User: This site on small ribosomal subunit protein bS6 poses a mixed problem: a binder must cover hydrophobic side chains on a sheet while satisfying nearby backbone groups and positive charges.

The target: MTATASNYKATFILDTRGREESVDDLVEGLKAELASVGAEVTAVENIGRQDFVRTPDVKYTAGVYVQYDFTGSPETPAAVLEKLRLNKLVSHKMIQKA

The starting minibinder: SEEARAFLEELAEEGHISEEEVDEKYEEAISLARDFFELNDPEDFNLDATVDLMMVQQRPLVEADKEKAFDFIARMILEVKEQQ

A model of the two together, with the target as the first chain:
Amino acid sequence: MTATASNYKATFILDTRGREESVDDLVEGLKAELASVGAEVTAVENIGRQDFVRTPDVKYTAGVYVQYDFTGSPETPAAVLEKLRLNKLVSHKMIQKA
Amino acid sequence: SEEARAFLEELAEEGHISEEEVDEKYEEAISLARDFFELNDPEDFNLDATVDLMMVQQRPLVEADKEKAFDFIARMILEVKEQQ
């Protein structure tokens, strides 16, 4: 099997409401979660708090946006999404090719 | 689509992006939408959330007109989705 490293970018919207941890601590925790499924993080960008354009939930109008650049195999994106499926911190997520 | 490109051309005409950026921004939006459907779970697809996620990578458009940028990105996502 040829190991092919591919480059990806994950964008996460973090729901920090009611949490005492700093954003930096939350970001480091997510980095560890990505590592646990084989995503080797090569860069992290804390974009910051952004308002949503559409607010179907009147109590949740903005989130903290973070992007992770990572490398992995073609199976790594699915593993990252599955790892985070039940994680209440990450309210929205997507992965793209970098 | 011609409608989506016309929006970008209008922004370039108004000076919000350069003329050289029209094709770049159009292709970026298509590429993001294709990557989304390739790499992410379609059963979890939520149009509004997906647009919000993509808007951070389309900052010049968002700063020019947030509502029209949202509509542009949403149109591109739905057009790509129909091609799946």

How do they meet?

Advisor: Binder helices 2 and 3 lie against the target's strands, while acidic binder residues pair with target Arg54, Arg85 and Lys97. All structures and outcomes here are computed predictions, not measurements. Each variant is compared with the parent, the best design so far, and residues belong to the binder unless marked as the target's.

User: What does Glu21→Gln + Asp52→Asn do? Glu21 has no stable target contact; Asp52, in helix 3, touches target Phe52 and hydrogen-bonds to target Val53's backbone.

Advisor: Predicted affinity is essentially unchanged, so the parent stays. Asn52 adds hydrogen bonds to target Arg54's backbone and, through its own backbone, to target Tyr65, without evident benefit.

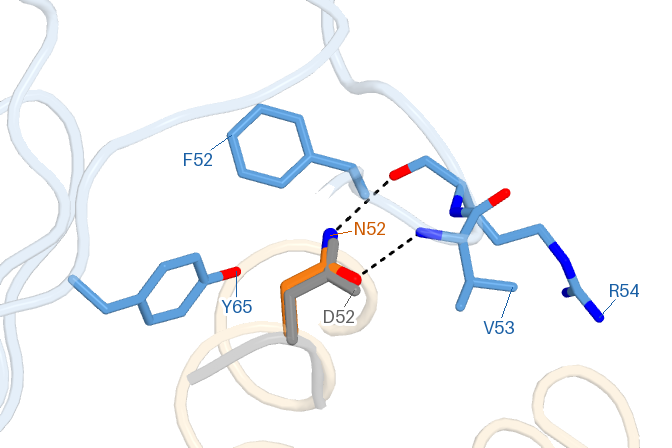
Asp52→Asn beside target Phe52, Val53, Arg54 and Tyr65, with the old side chain gray, the new orange and target residues blue. Only one of the repeated predictions is pictured each time, with dashes for its possible hydrogen bonds; some don't hold up in repeat predictions, and the text doesn't count them.

User: Consider Glu38→Phe + Asp48→Ala + Met55→Arg + Glu67→Asp. Glu38 pairs with target Lys97, Asp48 and Glu67 meet target Arg54, and Met55 touches target Val53.

Advisor: This variant is expected to reduce affinity greatly. It cannot be placed reliably, so its contacts are unknown. Removing two acids and adding arginine may suit this positive site poorly.

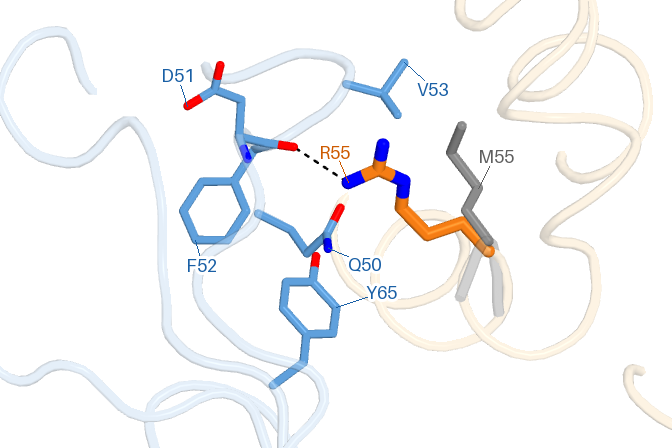
Met55→Arg with target Phe52, Val53 and Tyr65.

User: And Met54→Leu + Asp71→Gln? Met54 rests against target Met94; Asp71, in helix 5, forms a salt bridge with target Arg54.

Advisor: A large reduction in affinity is expected. Leu54 still meets target Met94, but neutral Gln71 loses the bridge. The missing charge, leucine's branched shape or both could be responsible.

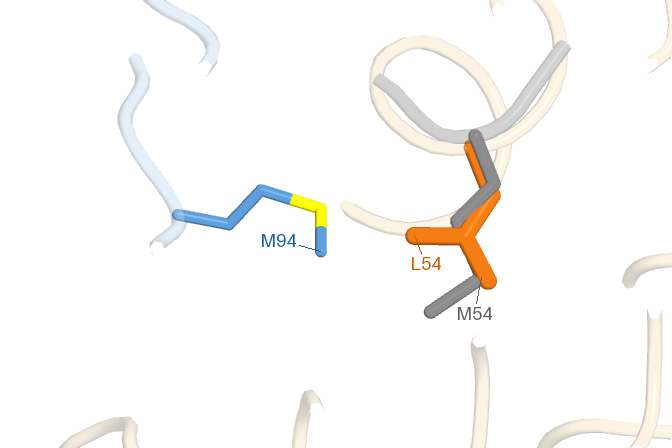
Met54→Leu beside target Met94.

User: What about Gln57→Asp + Phe70→Pro? Gln57 hydrogen-bonds to target Gln96, and Phe70 lies against target Val53 and Arg54.

Advisor: Expected affinity holds level, and the parent is kept. Asp57 bonds to target Gln67 instead, while Pro70 retains both neighbors. Asp48 gains a salt bridge to target Arg54 as Glu67 loses one, so the changes may offset each other.

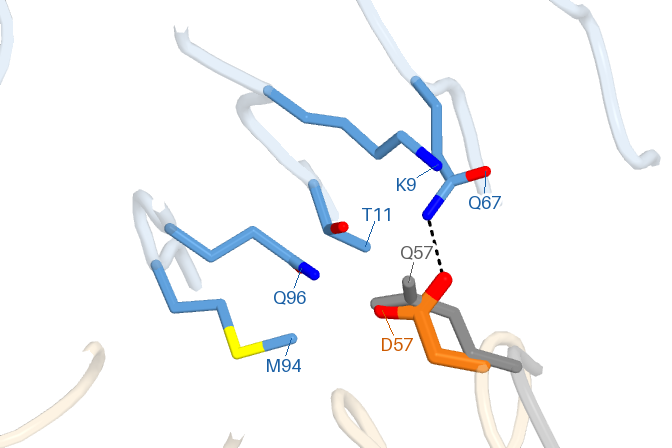
Gln57→Asp among target Thr11, Gln67 and Gln96.

User: Leu32, in helix 2, touches target Gln96. How does Leu32→Lys + Phe70→Tyr fare, also changing the ring beside target Val53 and Arg54?

Advisor: It is expected to reduce affinity. Tyr70 keeps those contacts, but Lys32 only grazes target Gln96, and Asp35 loses its hydrogen bond to target Lys97's backbone. Helix 2 may sit less snugly.

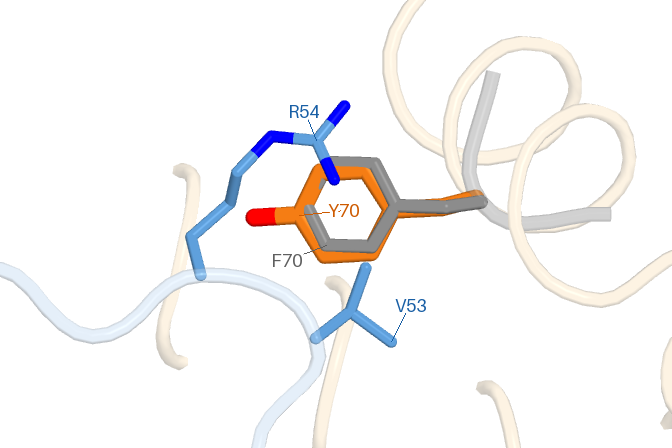
Phe70→Tyr beside target Val53 and Arg54.

User: Take Ala49→Thr + Asp52→Ala + Leu53→Ser + Met54→Trp, all in helix 3. Leu53 spans target Thr11, Ile13, His92, Lys93 and Met94; the others touch target His92, Phe52, Val53 and Met94.

Advisor: Predicted affinity falls sharply. Ser53 trades that broad packing for a hydrogen bond to target Gln96, Ala52 loses the backbone bond, and Trp54 finds no lasting partner. Stripping hydrophobic cover from the sheet probably contributes, though no edit is isolated.

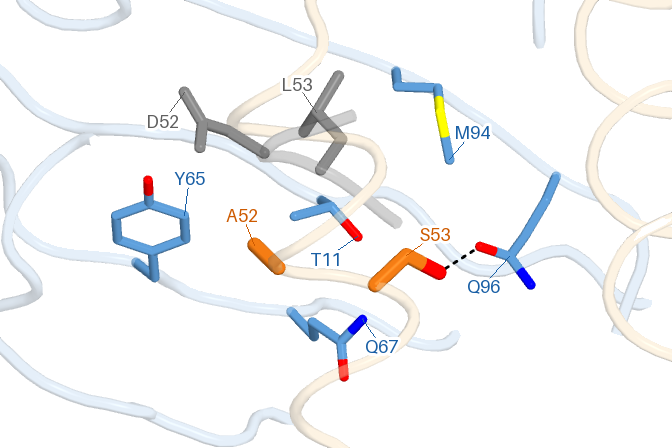
Leu53→Ser + Asp52→Ala near target Tyr65, Met94 and Gln96, with the old binder overlaid on the new pose.

User: What of Ile30→Leu + Phe36→Tyr + Asp52→Asn + Lys81→Tyr? Phe36 touches target Met94, and Asp52 target Phe52 and Val53; the other two lack stable target contacts.

Advisor: This combination is expected to enhance affinity and becomes the parent. Tyr36 stays on target Met94, Leu32 reaches it too, and Asn52 again adds bonds to target Arg54 and Tyr65. Those may help, but Asn52 brought no gain alongside Gln21, so the credit belongs to the set.

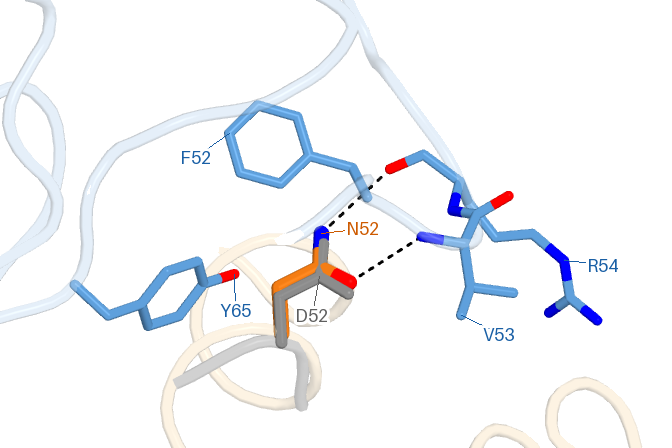
Asp52→Asn with target Phe52, Val53, Arg54 and Tyr65.

User: How about Val56→Ala + Phe70→Trp? Val56 sits against target Ile47 and Tyr65, and Phe70 against target Val53 and Arg54.

Advisor: Reduced affinity is expected. Trp70 keeps its partners and Gln57 gains a bond to target Thr11, but Ala56 no longer reaches target Ile47. Alanine may leave this hydrophobic patch underfilled, though tryptophan's bulk could also matter.

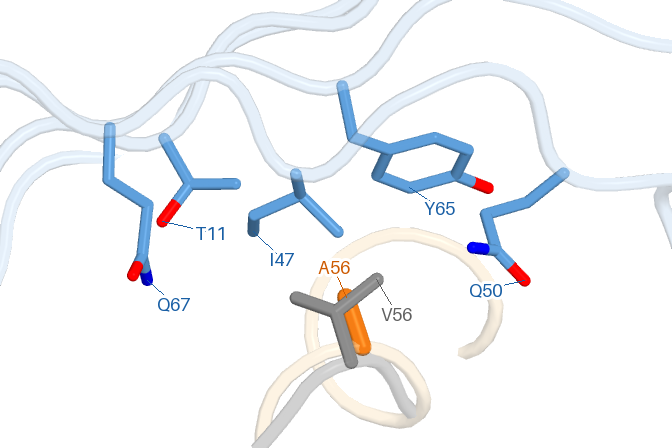
Val56→Ala near target Ile47 and Tyr65.

User: And Glu10→Arg + Glu43→Ala? Neither Glu10, in helix 1, nor Glu43, in a loop, consistently touches the target.

Advisor: The pair is expected to enhance affinity, and both edits join the parent. Neither new residue makes steady target contact, so the interface contacts do not explain the gain.

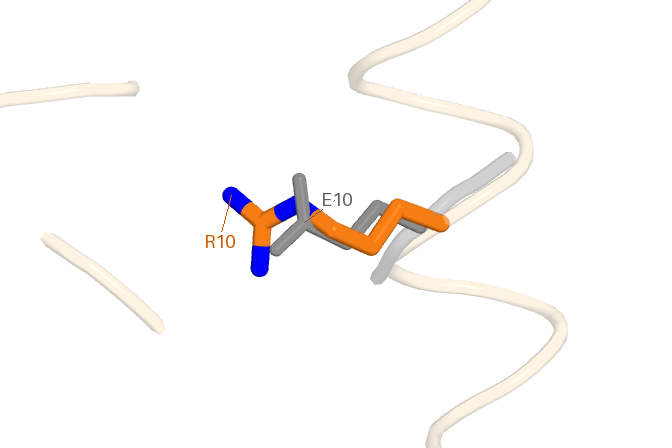
Glu10→Arg, with no target residue close enough to draw.

User: What happens with Leu39→Asn + Asn40→Lys + Asp48→Glu + Ala49→Thr? Leu39 touches target Tyr8, Ile95, Gln96 and Lys97, and Asn40 bonds to target Ile95's backbone. Asp48 and Ala49 meet target Arg54 and His92, respectively.

Advisor: Expected affinity drops steeply. Glu48 and Thr49 keep their partners, but Asn39 merely brushes target Pro77 and Leu81, Lys40 disengages, and Asp35 releases target Lys97. The end of helix 2 seems to lose its anchor on the target strand.

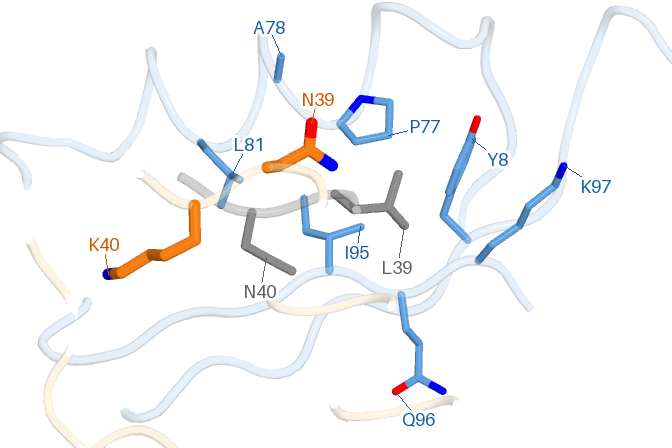
Leu39→Asn + Asn40→Lys near target Tyr8, Pro77, Leu81 and Ile95.

User: Consider Asp41→Thr + Asp44→Pro + Gln57→Leu + Glu67→Lys. Both loop aspartates pair with target Arg85, Gln57 bonds to target Gln96, and Glu67 pairs with target Arg54.

Advisor: These edits are expected to reduce affinity greatly. All three salt bridges vanish, and Leu57, whose side chain cannot hydrogen-bond, only skims the sheet. Lost charge complementarity is a plausible cause.

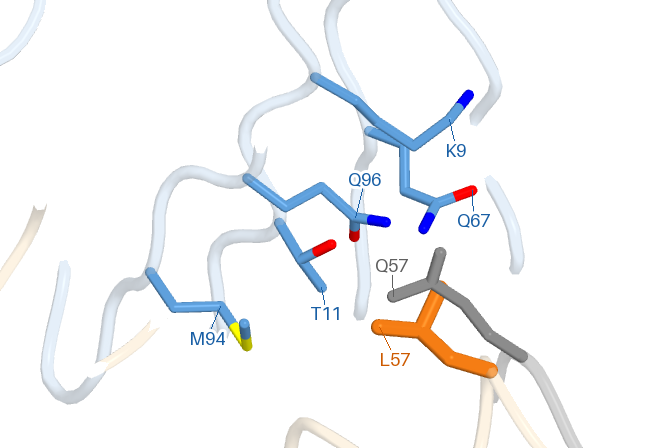
Gln57→Leu among target Thr11, Gln67, Met94 and Gln96.

User: What about Leu32→Glu + Asp35→Glu + Glu38→Asp + Gln57→His? All four old residues contact target Gln96, Lys97 or both.

Advisor: The prediction is much weaker binding. Glu32, Glu35 and His57 all make hydrogen bonds, but the shorter Asp38 loses target Lys97, and Leu39 slips off target Tyr8 and Ile95. New polar contacts apparently cannot replace that bridge and packing.

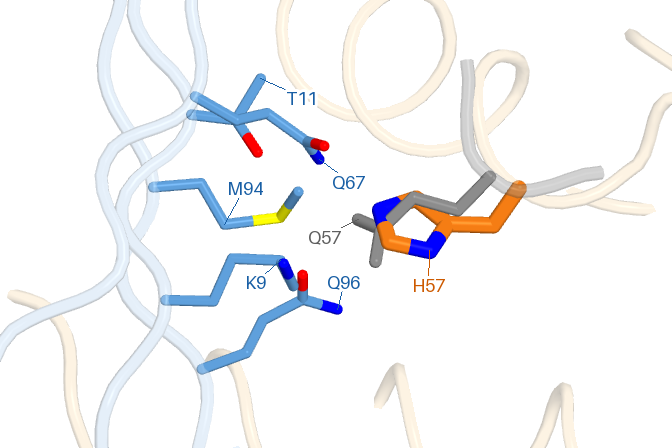
Gln57→His beside target Gln67 and Gln96.

User: How does Met54→Ile + Glu67→Asp compare? Met54 touches target Met94, and Glu67 bridges to target Arg54.

Advisor: It is expected to reduce affinity. Ile54 keeps its partner, Asp67 hardly reaches target Arg54, and Asn52 loses its bond to target Tyr65. The shorter acid may cost something, or isoleucine's branching near the backbone may shift helix 3.

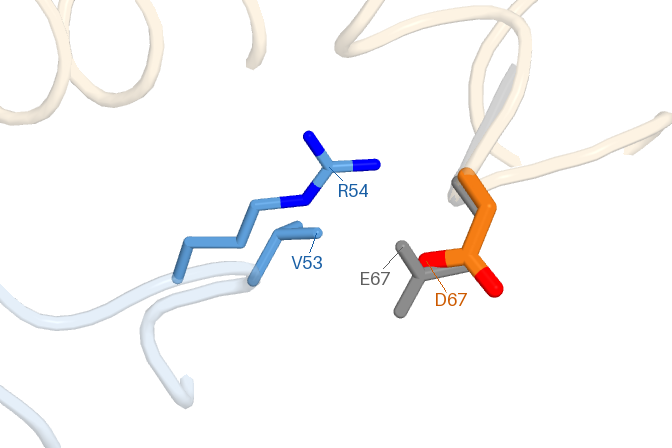
Glu67→Asp beside target Val53 and Arg54.

User: Take Asp35→Asn + Glu38→Leu + Asp41→Glu + Val56→Leu. Asp35 and Glu38 hold target Lys97, Asp41 pairs with target Arg85, and Val56 touches target Ile47 and Tyr65.

Advisor: A large loss of affinity is predicted. Leu56 keeps its neighbors, but Asn35 and Leu38 disengage, and both bridges to target Arg85 disappear. The acids along helix 2 and its loop probably help position one another.

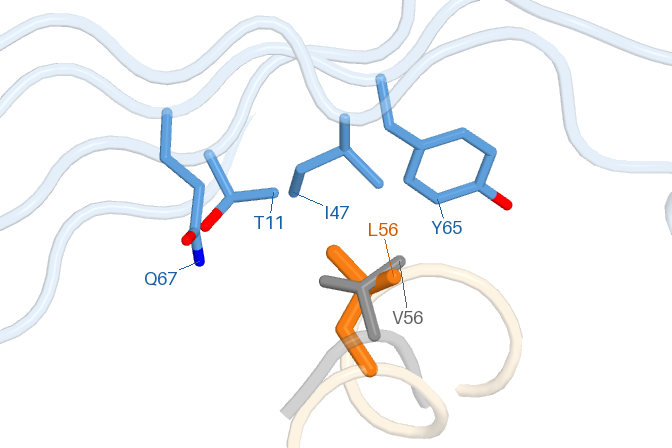
Val56→Leu near target Ile47 and Tyr65.

User: And Lys25→Phe + Val51→Ala, in helices 2 and 3? Neither old residue has a persistent target contact.

Advisor: Affinity is expected to stay about the same, leaving the parent in place. Neither new residue engages the target. Both bridges to target Arg85 go, while Lys66 gains a bond to target Asp51's backbone, suggesting those bridges are dispensable here.

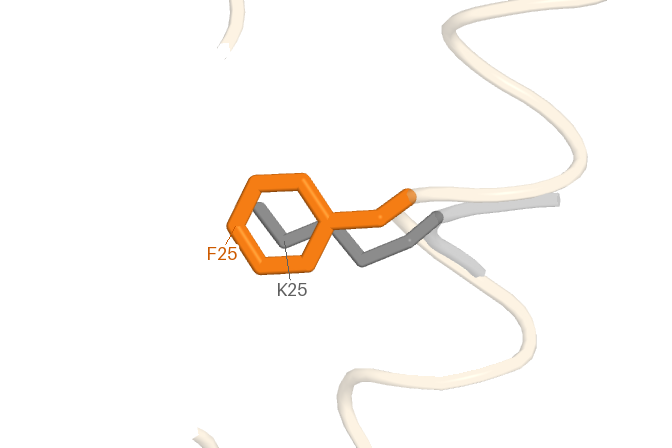
Lys25→Phe, with no target residue near enough to show.

User: What does Tyr36→Met + Asp44→Glu + Val56→Pro + Lys66→Tyr do? In order, the old residues meet target Met94, Arg85, Ile47 with Tyr65, and Val53.

Advisor: It is expected to reduce affinity severely. No trustworthy bound arrangement emerges. Proline lacks a backbone amide hydrogen and could distort helix 3, but that is conjecture among four edits.

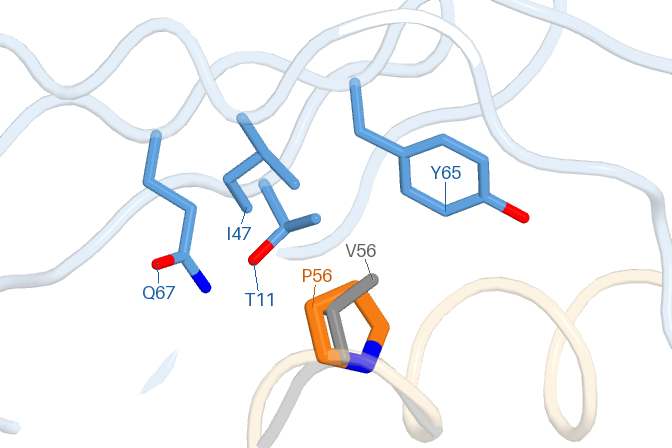
Val56→Pro with target Ile47 and Tyr65.

User: What of Met54→Ile + Ile73→Val? Met54 lies on target Met94; Ile73, in helix 5, has no regular target partner.

Advisor: Predicted affinity declines. Ile54 still touches target Met94, but Leu39 loses target Lys97, and Asn52 again loses its bond to target Tyr65. The recurrence suggests isoleucine subtly displaces helix 3.

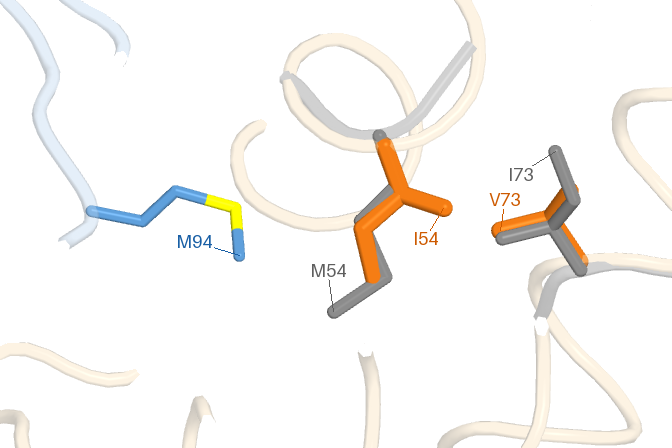
Met54→Ile + Ile73→Val with target Met94.

User: Consider Tyr36→Phe + Leu39→Tyr + Asn52→Asp + Met54→Phe. Tyr36 and Met54 touch target Met94, Leu39 nestles by target Tyr8 and Ile95, and Asn52 bonds to target Val53, Arg54 and Tyr65.

Advisor: Greatly reduced affinity is expected. Both phenylalanines meet target Met94, but Tyr39 moves to target Pro77, Asp52 lacks those hydrogen bonds, and Asp35 and Glu38 release target Lys97. Tyrosine may be too bulky for leucine's niche.

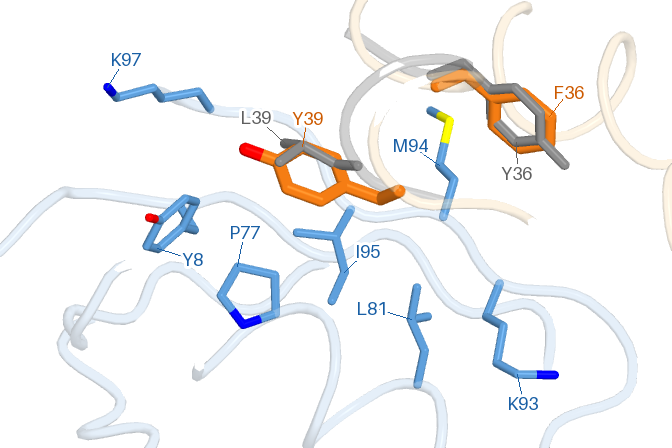
Leu39→Tyr + Tyr36→Phe near target Tyr8, Pro77, Met94 and Lys97.

User: And Tyr36→Phe + Met54→Ile + Met55→Leu + Glu67→Asp? The first two positions touch target Met94, Met55 touches target Val53, and Glu67 pairs with target Arg54.

Advisor: This variant is expected to reduce affinity. All four keep their partners, and Asp67 even forms the salt bridge, so the shorter acid can reach. Asn52's bond to target Tyr65 is lost, as in every Ile54 variant, which points toward position 54 without isolating it.

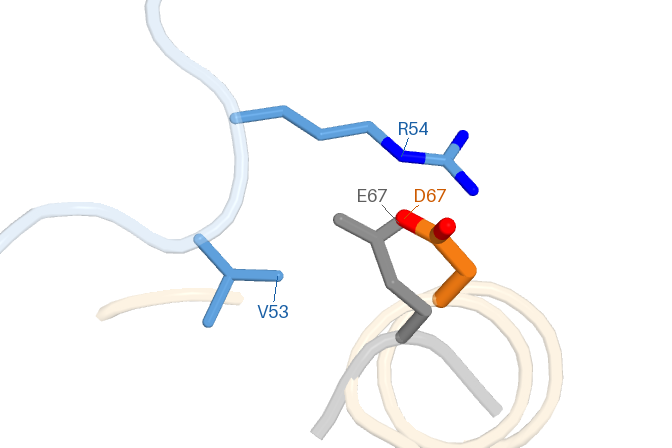
Glu67→Asp with target Val53 and Arg54.

User: Which design is best overall, and what does this target want?

Advisor: The best carries Glu10→Arg + Ile30→Leu + Phe36→Tyr + Glu43→Ala + Asp52→Asn + Lys81→Tyr. Together these are expected to enhance affinity greatly over the start, and the interface is predicted with confidence.

Its sequence: SEEARAFLERLAEEGHISEEEVDEKYEEALSLARDYFELNDPADFNLDATVNLMMVQQRPLVEADKEKAFDFIARMILEVYEQQ

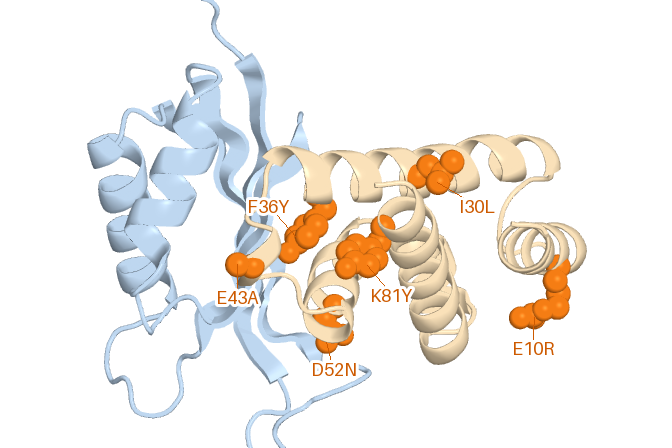
The final complex, with the target pale blue, the binder pale orange and side chains that differ from the start as orange spheres.

The predictions favor a closely fitted hydrophobic center, though grouped edits leave individual roles inferred. That means Leu53 across the sheet, Leu39 beside target Tyr8 and Ile95, Val56 against target Ile47 and Tyr65, and aromatic Tyr36 with flexible, unbranched Met54 on target Met94.

Around that center, they favor short polar side chains that bond to the target's backbone, namely Asp35, Asn40 and Asn52. Acids suit the positive rim, with Glu38 facing target Lys97, and Glu67 and Asp71 facing target Arg54. The bridges to target Arg85 look more negotiable, as do positions 57 and 70.

They disfavor variants that shrink Leu53 or Val56, make position 39 polar or bulky, put branched or aromatic residues at 54, introduce proline into helix 3, or remove several interface acids together.